# Side-chain changes in a nanobody modelled against a RimJ/RimL acetyltransferase

The target was a RimJ/RimL family protein N-acetyltransferase from Microbacteriaceae, possibly only one domain of it.

Target sequence: MAVPFRGRGLLTEAAHAVVEFGFDSAPAGLGLVRIEWHAYAGNVASARVARRVGFHFEGTLRLGAAGRNGREDDWVAGMLVGDREKSPAWSILP

Starting nanobody (VHH): QVKLQESGGGLVQPGGSLRLSCASSVPHFGQIPTGWYRQAPGKQRELVAGISSDGSTYYADSVKGRFTISRDDAKNTVFLQMNSLTTEDTAVYYCNAVYIFFGISLSYWGQGTQVTVSS

This is the structural model for those sequences.
């Protein structure tokens, strides 16, 4: 169901719900052990949400993503089931 | 509750055909990128065919011209038509779907269906 977003707080709540669905065991969720986040390098708004949700930045894949105008660098972060600590500092964010 | 279910595997002679199905029990607002992978004993799982959200398809070189992936949105099902099978196509075939929300990627799998090509 699509819901209008008013700002970062609502998007962060939705992202948390998606992550919990990914980690929750069957039948409530998918029972995943690891979830990834990807964005084109430079998408700082998406990166800030991922950090806030608890993803750990893992690196930039050189030309790792296909884009409309050719290949672009891909930012990658991960989250493991059971992660409870705050995300480390992200080298691509202030 | 959330799961992909493969069917259509079995035993077939070389040169034969099989059609695999991958059904999803989870409704989604958009089309979900889906792929077929296979794993032969002692080998790593490999991507065989894929279909993206816009309908674009991919095939591994080893199956081009013999396999066709397709999607029936009304049935929430993805198919793999496999023709001209050889013993080297023997493997467990898995389907995989990737749900994406603002860059967050949930990748999930079915339990697999055995395909055996034997004379």
């Amino acid at each position: 169901m699509a819901v209008p977003f008013r700002g970062r707080g609502l998007l962060t709540e939705a992202a948390h719900a998606v992550v919990e669905f990914g980690f929750d065991s069957a039948p409530a969720g998918l029972g995943l052990v690891r979830i990834e986040w990807h964005a084109y390098a430079g998408n700082v708004a998406s990166a800030r949400v991922a950090r806030r949700v608890g993803f750990h930045f893992e690196g930039t894949l050189r030309l790792g993503a296909a884009g409309r105008n050719g290949r672009e660098d891909d930012w990658v972060a991960g989250m493991l089931v059971g992660d409870r600590e705050k995300s480390p500092a992200w080298s691509i964010l202030p | 509750q959330v799961k992909l279910q493969e069917s259509g595997g079995g035993l077939v002679q070389p040169g034969g055909s099989l059609r695999l199905s991958c059904a999803s029990s989870v409704p989604h607002f958009g089309q979900i990128p889906t792929g077929w992978y296979r794993q032969a004993p002692g080998k790593q799982r490999e991507l065989v065919a894929g279909i993206s959200s816009d309908g674009s398809t991919y095939y591994a070189d080893s199956v081009k011209g013999r396999f066709t992936i397709s999607r029936d949105d009304a049935k929430n099902t993805v198919f793999l038509q496999m023709n001209s099978l050889t013993t080297e196509d023997t493997a467990v075939y898995y389907c995989n779907a990737v749900y994406i929300f603002f860059g967050i990627s949930l990748s999930y799998w079915g339990q697999g269906t055995q395909v055996t090509v034997s004379s």

All structures here were predicted, and every verdict on binding came from scoring those models, with nothing measured. Residues are numbered sequentially along each chain, without an antibody numbering scheme.

The starting design bound mainly through CDR3 in the model. The backbones of binder G103 and S105 hydrogen-bonded to those of H38 and E36 on a target strand. Binder Y99, F101 and F102 lay along the target helix carrying L11, A14, A15 and V18. Binder I104 met target A15 and F55, while L106 sat among target V18, F21, G22, L30, L32 and I35. Framework V2 and CDR3 Y108 both touched L30 in a target loop.

Each mutant was built on, and compared with, the current lead, meaning the best design up to that point.

## 1. F29W

Binder F29, in CDR1, had no steady contact with the target. Tryptophan was predicted to be tolerated, with no clear gain, and the starting design remained the lead. W29 reached target F21, but this extra aromatic contact apparently added little.

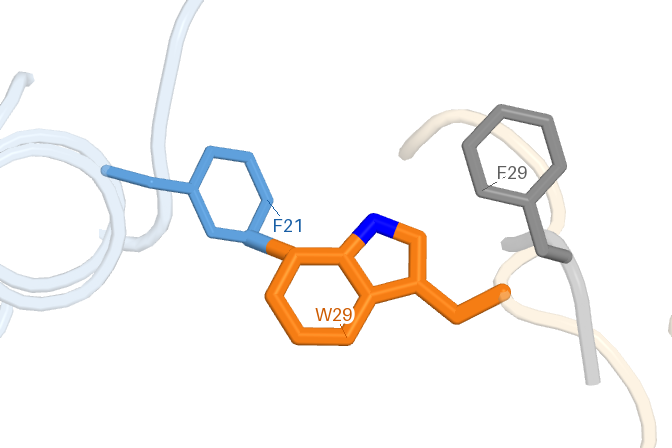
F29W near target F21, with the old binder laid onto the new pose, the old side chain in gray, the new one in orange and target residues in blue. Here and below, any dashes link polar atoms that lie close in one sampled model; a bond that most other predictions lack is treated as absent in the text.

## 2. I32F

Binder I32, also in CDR1, made no consistent target contact. The phenylalanine mutant was superior by the score and became the current lead. F32 had no steady contact either, so direct packing did not explain the gain. The larger ring may have helped position the binder's loops.

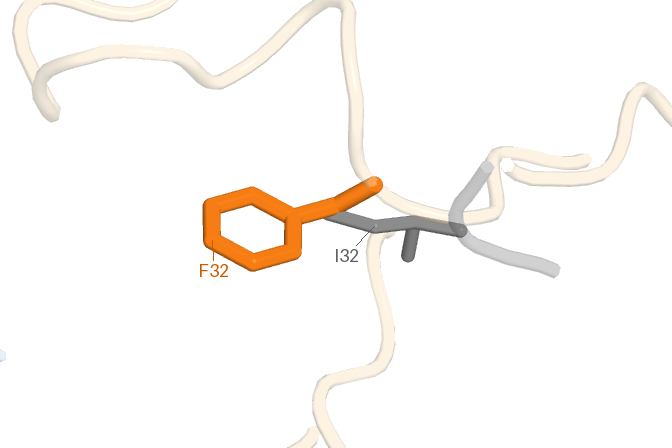
I32F, with no target residue close enough to be drawn.

## 3. I104D

In the current lead, CDR3 residue I104 rested against target A15, V19 and F55. Aspartate brought a large predicted loss and was discarded. The complex could no longer be modelled with confidence. Burying a carboxylate among nonpolar groups would strip away its water without compensation, a likely cause of the loss.

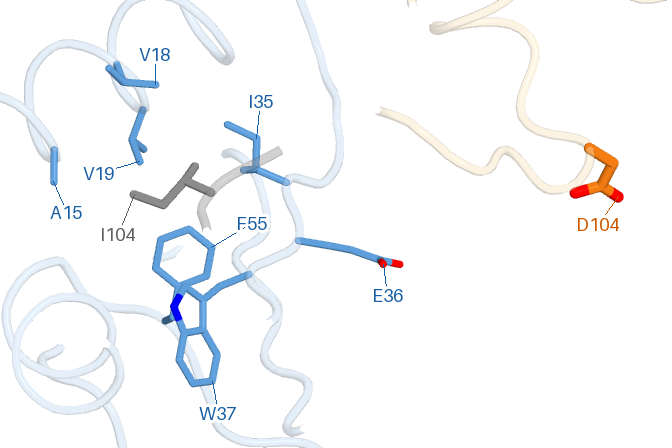
I104D laid onto the earlier design's pose, among target residues including A15, V19 and F55.

## 4. Y99H

Binder Y99, in CDR3, leaned on target V18. Histidine was inferior by the score, so tyrosine stayed. H99 had no steady target contact, suggesting that the smaller, more polar ring could not cover the valine as tyrosine had.

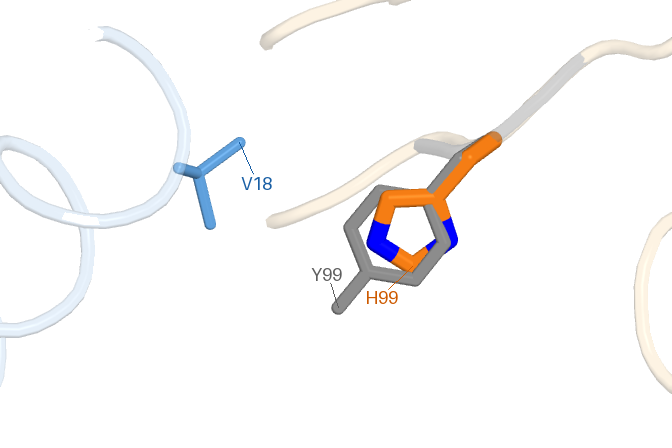
Y99H beside target V18.

## 5. I104V

This substitution removed one carbon from binder I104, the residue touching target A15, V19 and F55. It was predicted to be damaging and was not kept. V104 still met F55 but lost A15 and V19. Hydrophobic character alone seemed insufficient, as the side chain also needed to reach the helix.

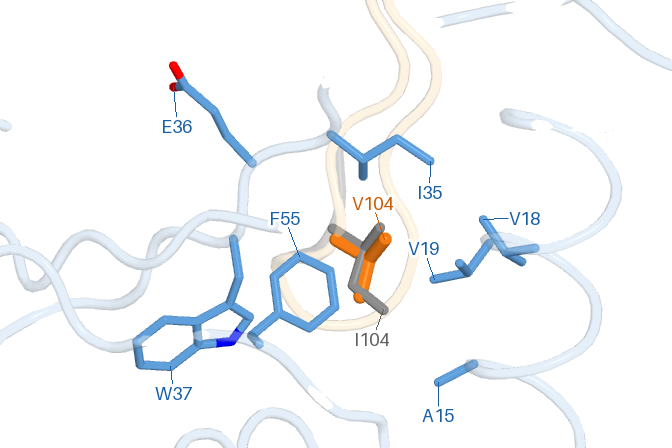
I104V with nearby target residues, including A15, V19 and F55.

## 6. V26M and L106V

Binder V26, in CDR1, touched target L30, and CDR3 residue L106 contacted target V18, F21, G22, L30, L32 and I35. The double mutant was far inferior by the score and was dropped. It yielded no reliable binding pose. Shortening L106 could have left a cavity, but the effect could not be separated from that of V26M.

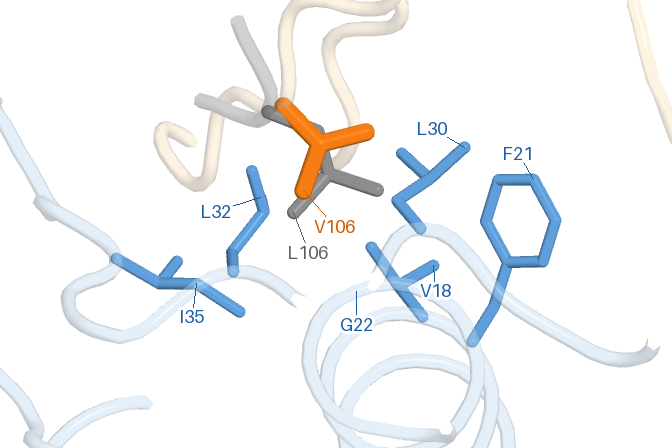
L106V among target V18, F21, G22, L30, L32 and I35.

## 7. F102Y and L106F

Binder F102 lay against target L11, S46 and V49, and its backbone hydrogen-bonded to S46. L106 occupied the pocket between the target's V18 helix, L30 loop and I35. Together the substitutions gave a large predicted loss, leaving the lead unchanged.

Both new rings kept their predecessors' packing partners, and binder V26 gained target F21, but the hydrogen bond to S46 disappeared. This mutant alone could not show which substitution was responsible.

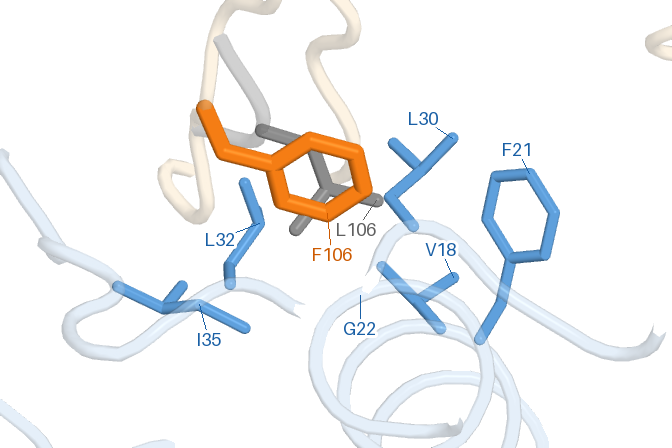
L106F in the double mutant, surrounded by target V18, F21, G22, L30, L32 and I35.

## 8. L106F

Here binder L106, in its pocket between target V18, F21, L30 and their neighbours, was changed alone. Phenylalanine was predicted to be severely damaging and was rejected.

F106 touched the same residues, while binder I104 lost target V19. The rigid, bulkier ring may have fitted poorly and displaced the neighbouring CDR3 segment. L106F was thus enough to produce a loss like that of the double mutant, leaving the effect of F102Y unknown.

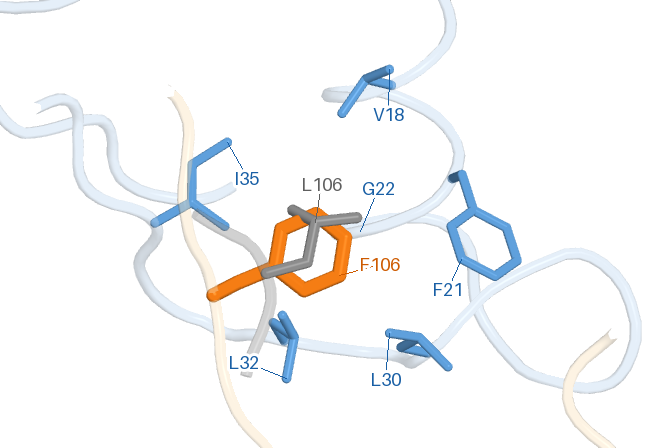
L106F alone, with target V18, F21, G22, L30, L32 and I35.

## 9. P33G

Binder P33, in CDR1, had no steady target contact. Glycine was predicted to be advantageous and joined I32F in the current lead.

G33 made no steady contact itself, but the interface shifted elsewhere. Binder P27 gained target F21, and K3 took over from V2 in touching target L30 and hydrogen-bonding to its backbone. Removing proline's backbone restraint may have let CDR1 settle differently against the target.

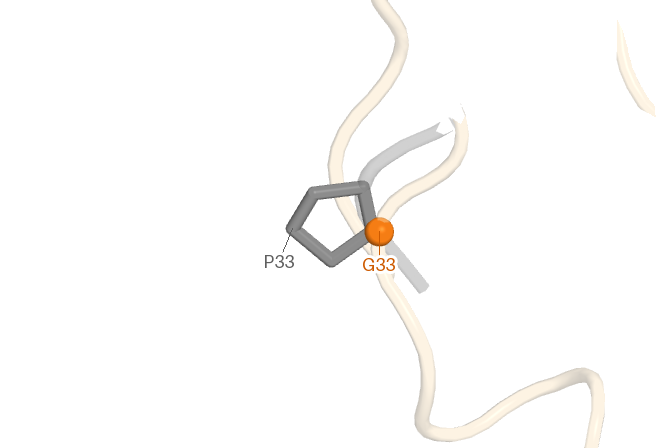
P33G, with no target residue near enough to appear.

## 10. L106M

Binder L106 now contacted target V18, F21, G22, L30 and I35. Methionine was far inferior by the score, and leucine was retained. M106 kept all these partners and added target L32, so the contacts did not account for the loss. Perhaps its flexible, unbranched chain filled the pocket less snugly.

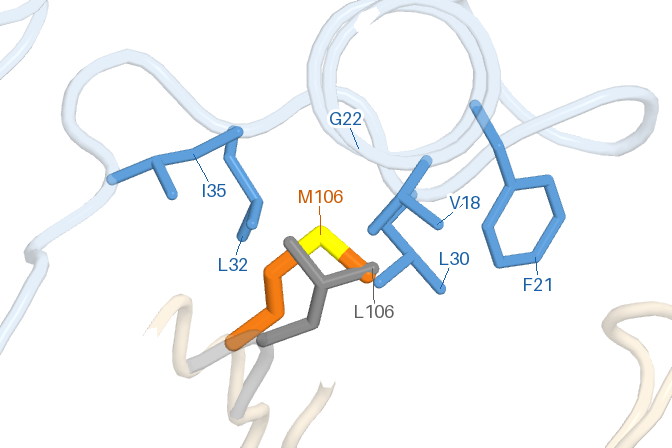
M106 from the L106M substitution, among target V18, F21, G22, L30, L32 and I35.

## 11. F101H and S107N

In CDR3, F101 covered target A14, A15 and V18, while S107 only grazed target L32. The pair was predicted to be highly damaging and was not carried forward.

H101 kept only V18, and N107 remained marginal. Binder F102 picked up the two alanines and V2 gained target A26, but K3 and V26 lost target L30. A polar ring on a nonpolar helix face was a plausible cause, though S107N may have contributed.

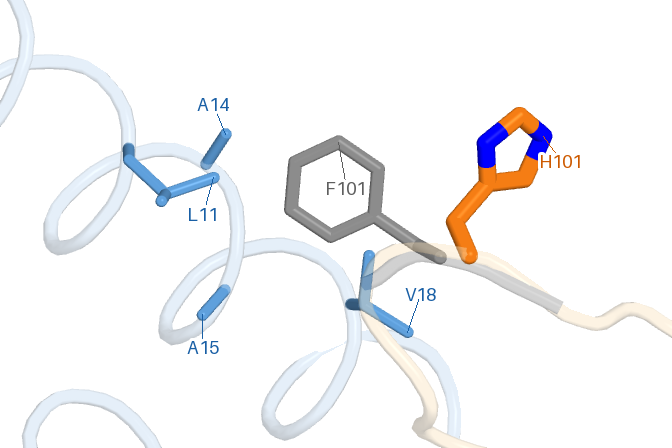
F101H beside target L11, A14, A15 and V18.

## 12. I104A

Binder I104, bridging target A15, V19 and F55, was cut back to alanine. A large predicted loss followed, and the lead stood. No dependable pose emerged. Isoleucine, valine and alanine scored in descending order, consistent with a hydrophobic hollow that needed filling.

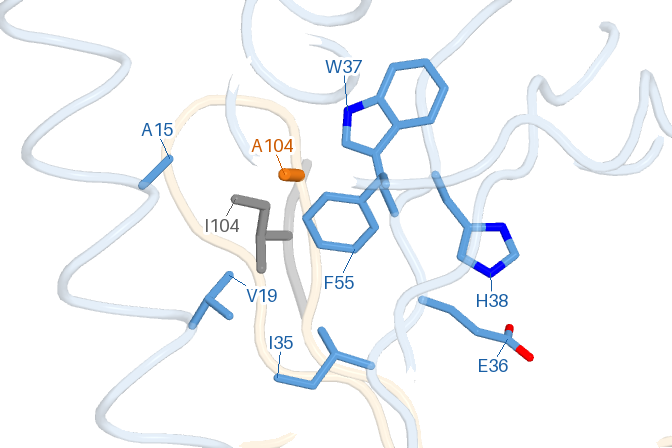
I104A with surrounding target residues, including A15, V19 and F55.

## 13. L106H

Histidine replaced binder L106 amid target V18, F21, G22, L30 and I35. The mutant was far inferior by the score and was set aside. Its placement on the target was uncertain. A flat, polar ring probably matched neither the shape nor the chemistry of this pocket.

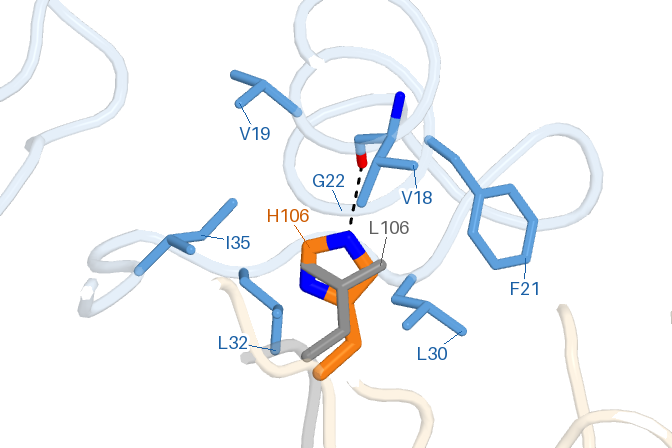
L106H among target residues including V18, F21, G22, L30 and I35.

## 14. F101N

Binder F101, lying across target A14, A15 and V18, was changed on its own. Asparagine produced a predicted loss, so phenylalanine remained.

N101 only brushed V18, and binder F102 again took up the alanines. Binder V2 replaced K3 at target L30, and P27 lost target A28. The small amide probably could not replace the ring's broad nonpolar surface.

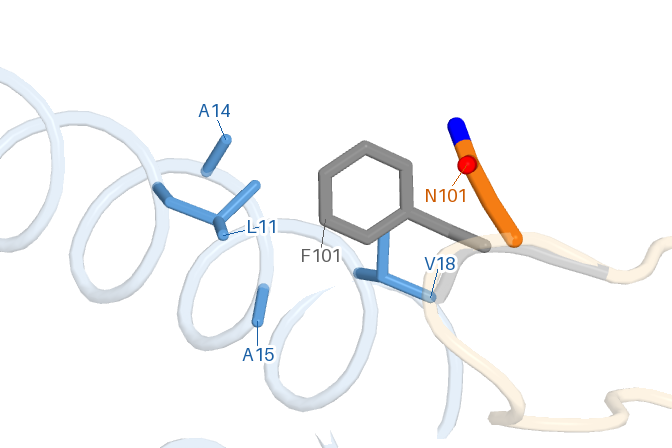
F101N next to target L11, A14, A15 and V18.

## 15. H28F and S105R

Binder H28, in CDR1, touched target F21, and S105 shared a backbone hydrogen bond with target E36. This combination gave a predicted gain, and both substitutions entered the current lead.

F28 stayed against F21. R105 preserved the backbone bond and also lay against target H38. Binder V2 displaced K3 at target L30, regaining a backbone hydrogen bond, while Q1 gained target L32 and P27 lost target A28. A more hydrophobic partner for F21 or arginine's longer reach could have helped, but neither substitution was tested alone.

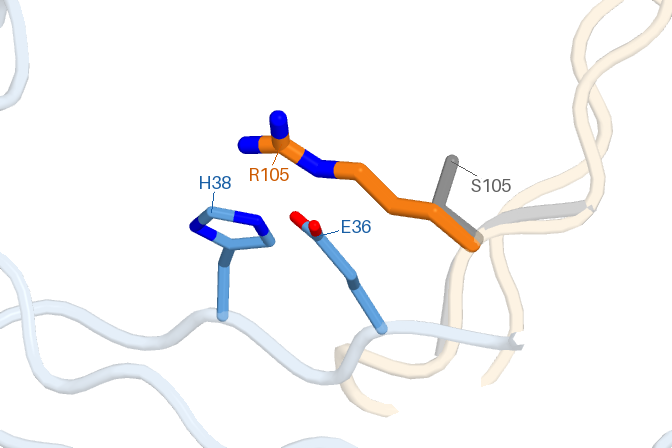
S105R beside target E36 and H38.

## 16. F32M and R105H

By now binder F32 contacted target F21 and L30, while R105 hydrogen-bonded through its backbone to target E36 and touched H38. The mutant was inferior by the score and was not adopted.

M32 kept F21 but lost L30, whereas H105 retained both of arginine's interactions. Reduced packing at position 32 was one possible explanation. Losing arginine's positive charge near E36 was another.

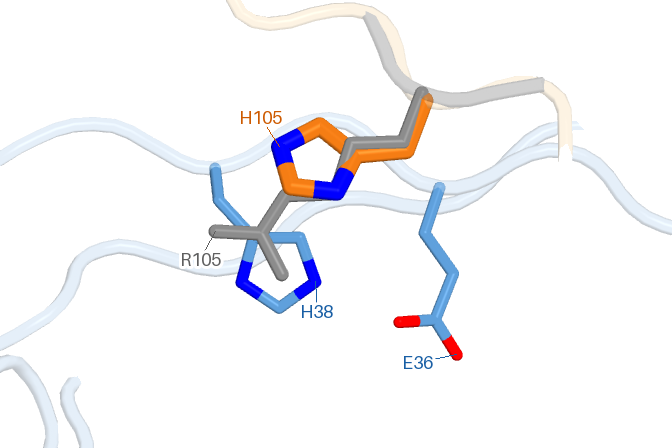
R105H alongside target E36 and H38.

## 17. F102T

Binder F102 touched target L11, A45, S46 and V49, with backbone hydrogen bonds to W37 and S46. Threonine was predicted to be tolerated, scoring about level with the lead, which was kept. T102 lost the packing but preserved both hydrogen bonds, suggesting that the backbone mattered more here than the ring.

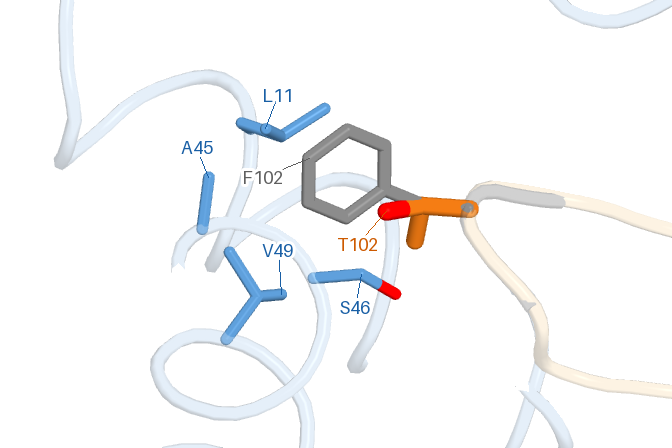
F102T near target L11, A45, S46 and V49.

## 18. L106R

Arginine replaced binder L106, whose neighbours were target V18, F21, G22, L30 and I35. The predicted loss was large, and the substitution was rejected. No convincing pose was found. The long, charged side chain was probably unable to fit a compact nonpolar pocket.

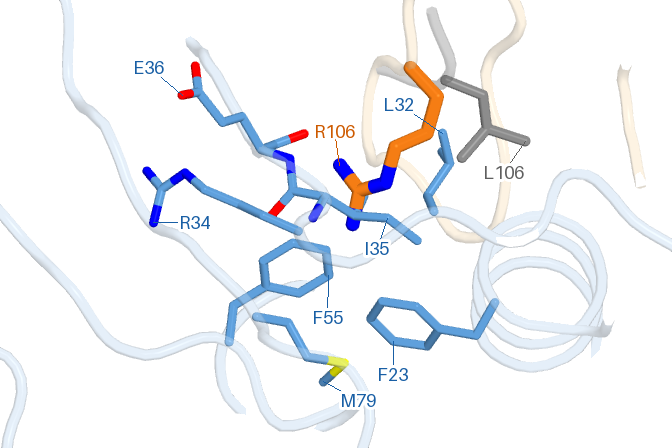
L106R laid onto the earlier design's pose, with target F23, L32, R34, I35, E36, F55 and M79.

## 19. F101L and S107A

Binder F101 spanned target L11, A14, A15 and V18, and S107 lay at the fringe of target L32. The two substitutions together were predicted to be damaging, and the lead was unchanged.

L101 held only V18, while A107 remained peripheral. Binder F102 gained target A14 and A15 but gave up packing with A45, S46 and V49. Leucine seemed to cover too little of the helix despite being hydrophobic, although a contribution from S107A could not be excluded.

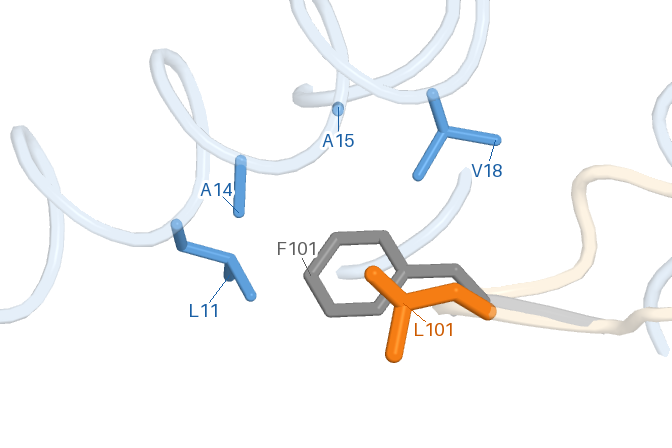
F101L beside target L11, A14, A15 and V18.

## The final design

The best design was mutant 15, carrying H28F, I32F, P33G and S105R. It was far superior to the starting design by the score, and its interface was predicted with confidence.

Final sequence: QVKLQESGGGLVQPGGSLRLSCASSVPFFGQFGTGWYRQAPGKQRELVAGISSDGSTYYADSVKGRFTISRDDAKNTVFLQMNSLTTEDTAVYYCNAVYIFFGIRLSYWGQGTQVTVSS

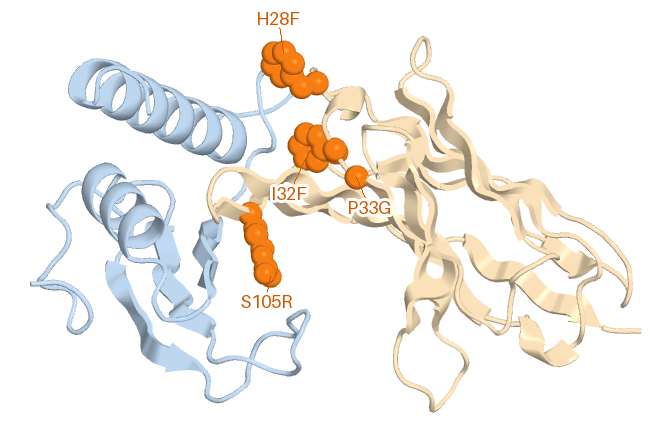
The whole final complex, with the target in pale blue, the binder in pale orange and side chains that differ from the start as orange spheres.

## What this target wants from a binder

The predictions favored a closely fitted hydrophobic CDR3. Leucine was preferred at binder position 106, in the pocket formed by target V18, F21, G22, L30 and I35, where even methionine and phenylalanine caused large predicted losses. Isoleucine was preferred at 104, spanning target A15, V19 and F55. Phenylalanine at 101 and tyrosine at 99 suited the nonpolar helix face around target V18.

The favored models kept backbone hydrogen bonds from binder positions 103 and 105 to target H38 and E36, and from 102 to W37 and S46. Position 102 accepted threonine in place of its ring.

Around this core, the predictions favored phenylalanine at binder position 32, which ended up against target F21 and L30, and glycine at 33, which probably acted through loop shape. Phenylalanine at 28 and arginine at 105 were supported only as a pair.

The models argued against charged or polar side chains at 104 and 106, shorter ones at 104, and smaller, more polar ones at 99 and 101. Fit appeared to matter more than simply touching additional target residues.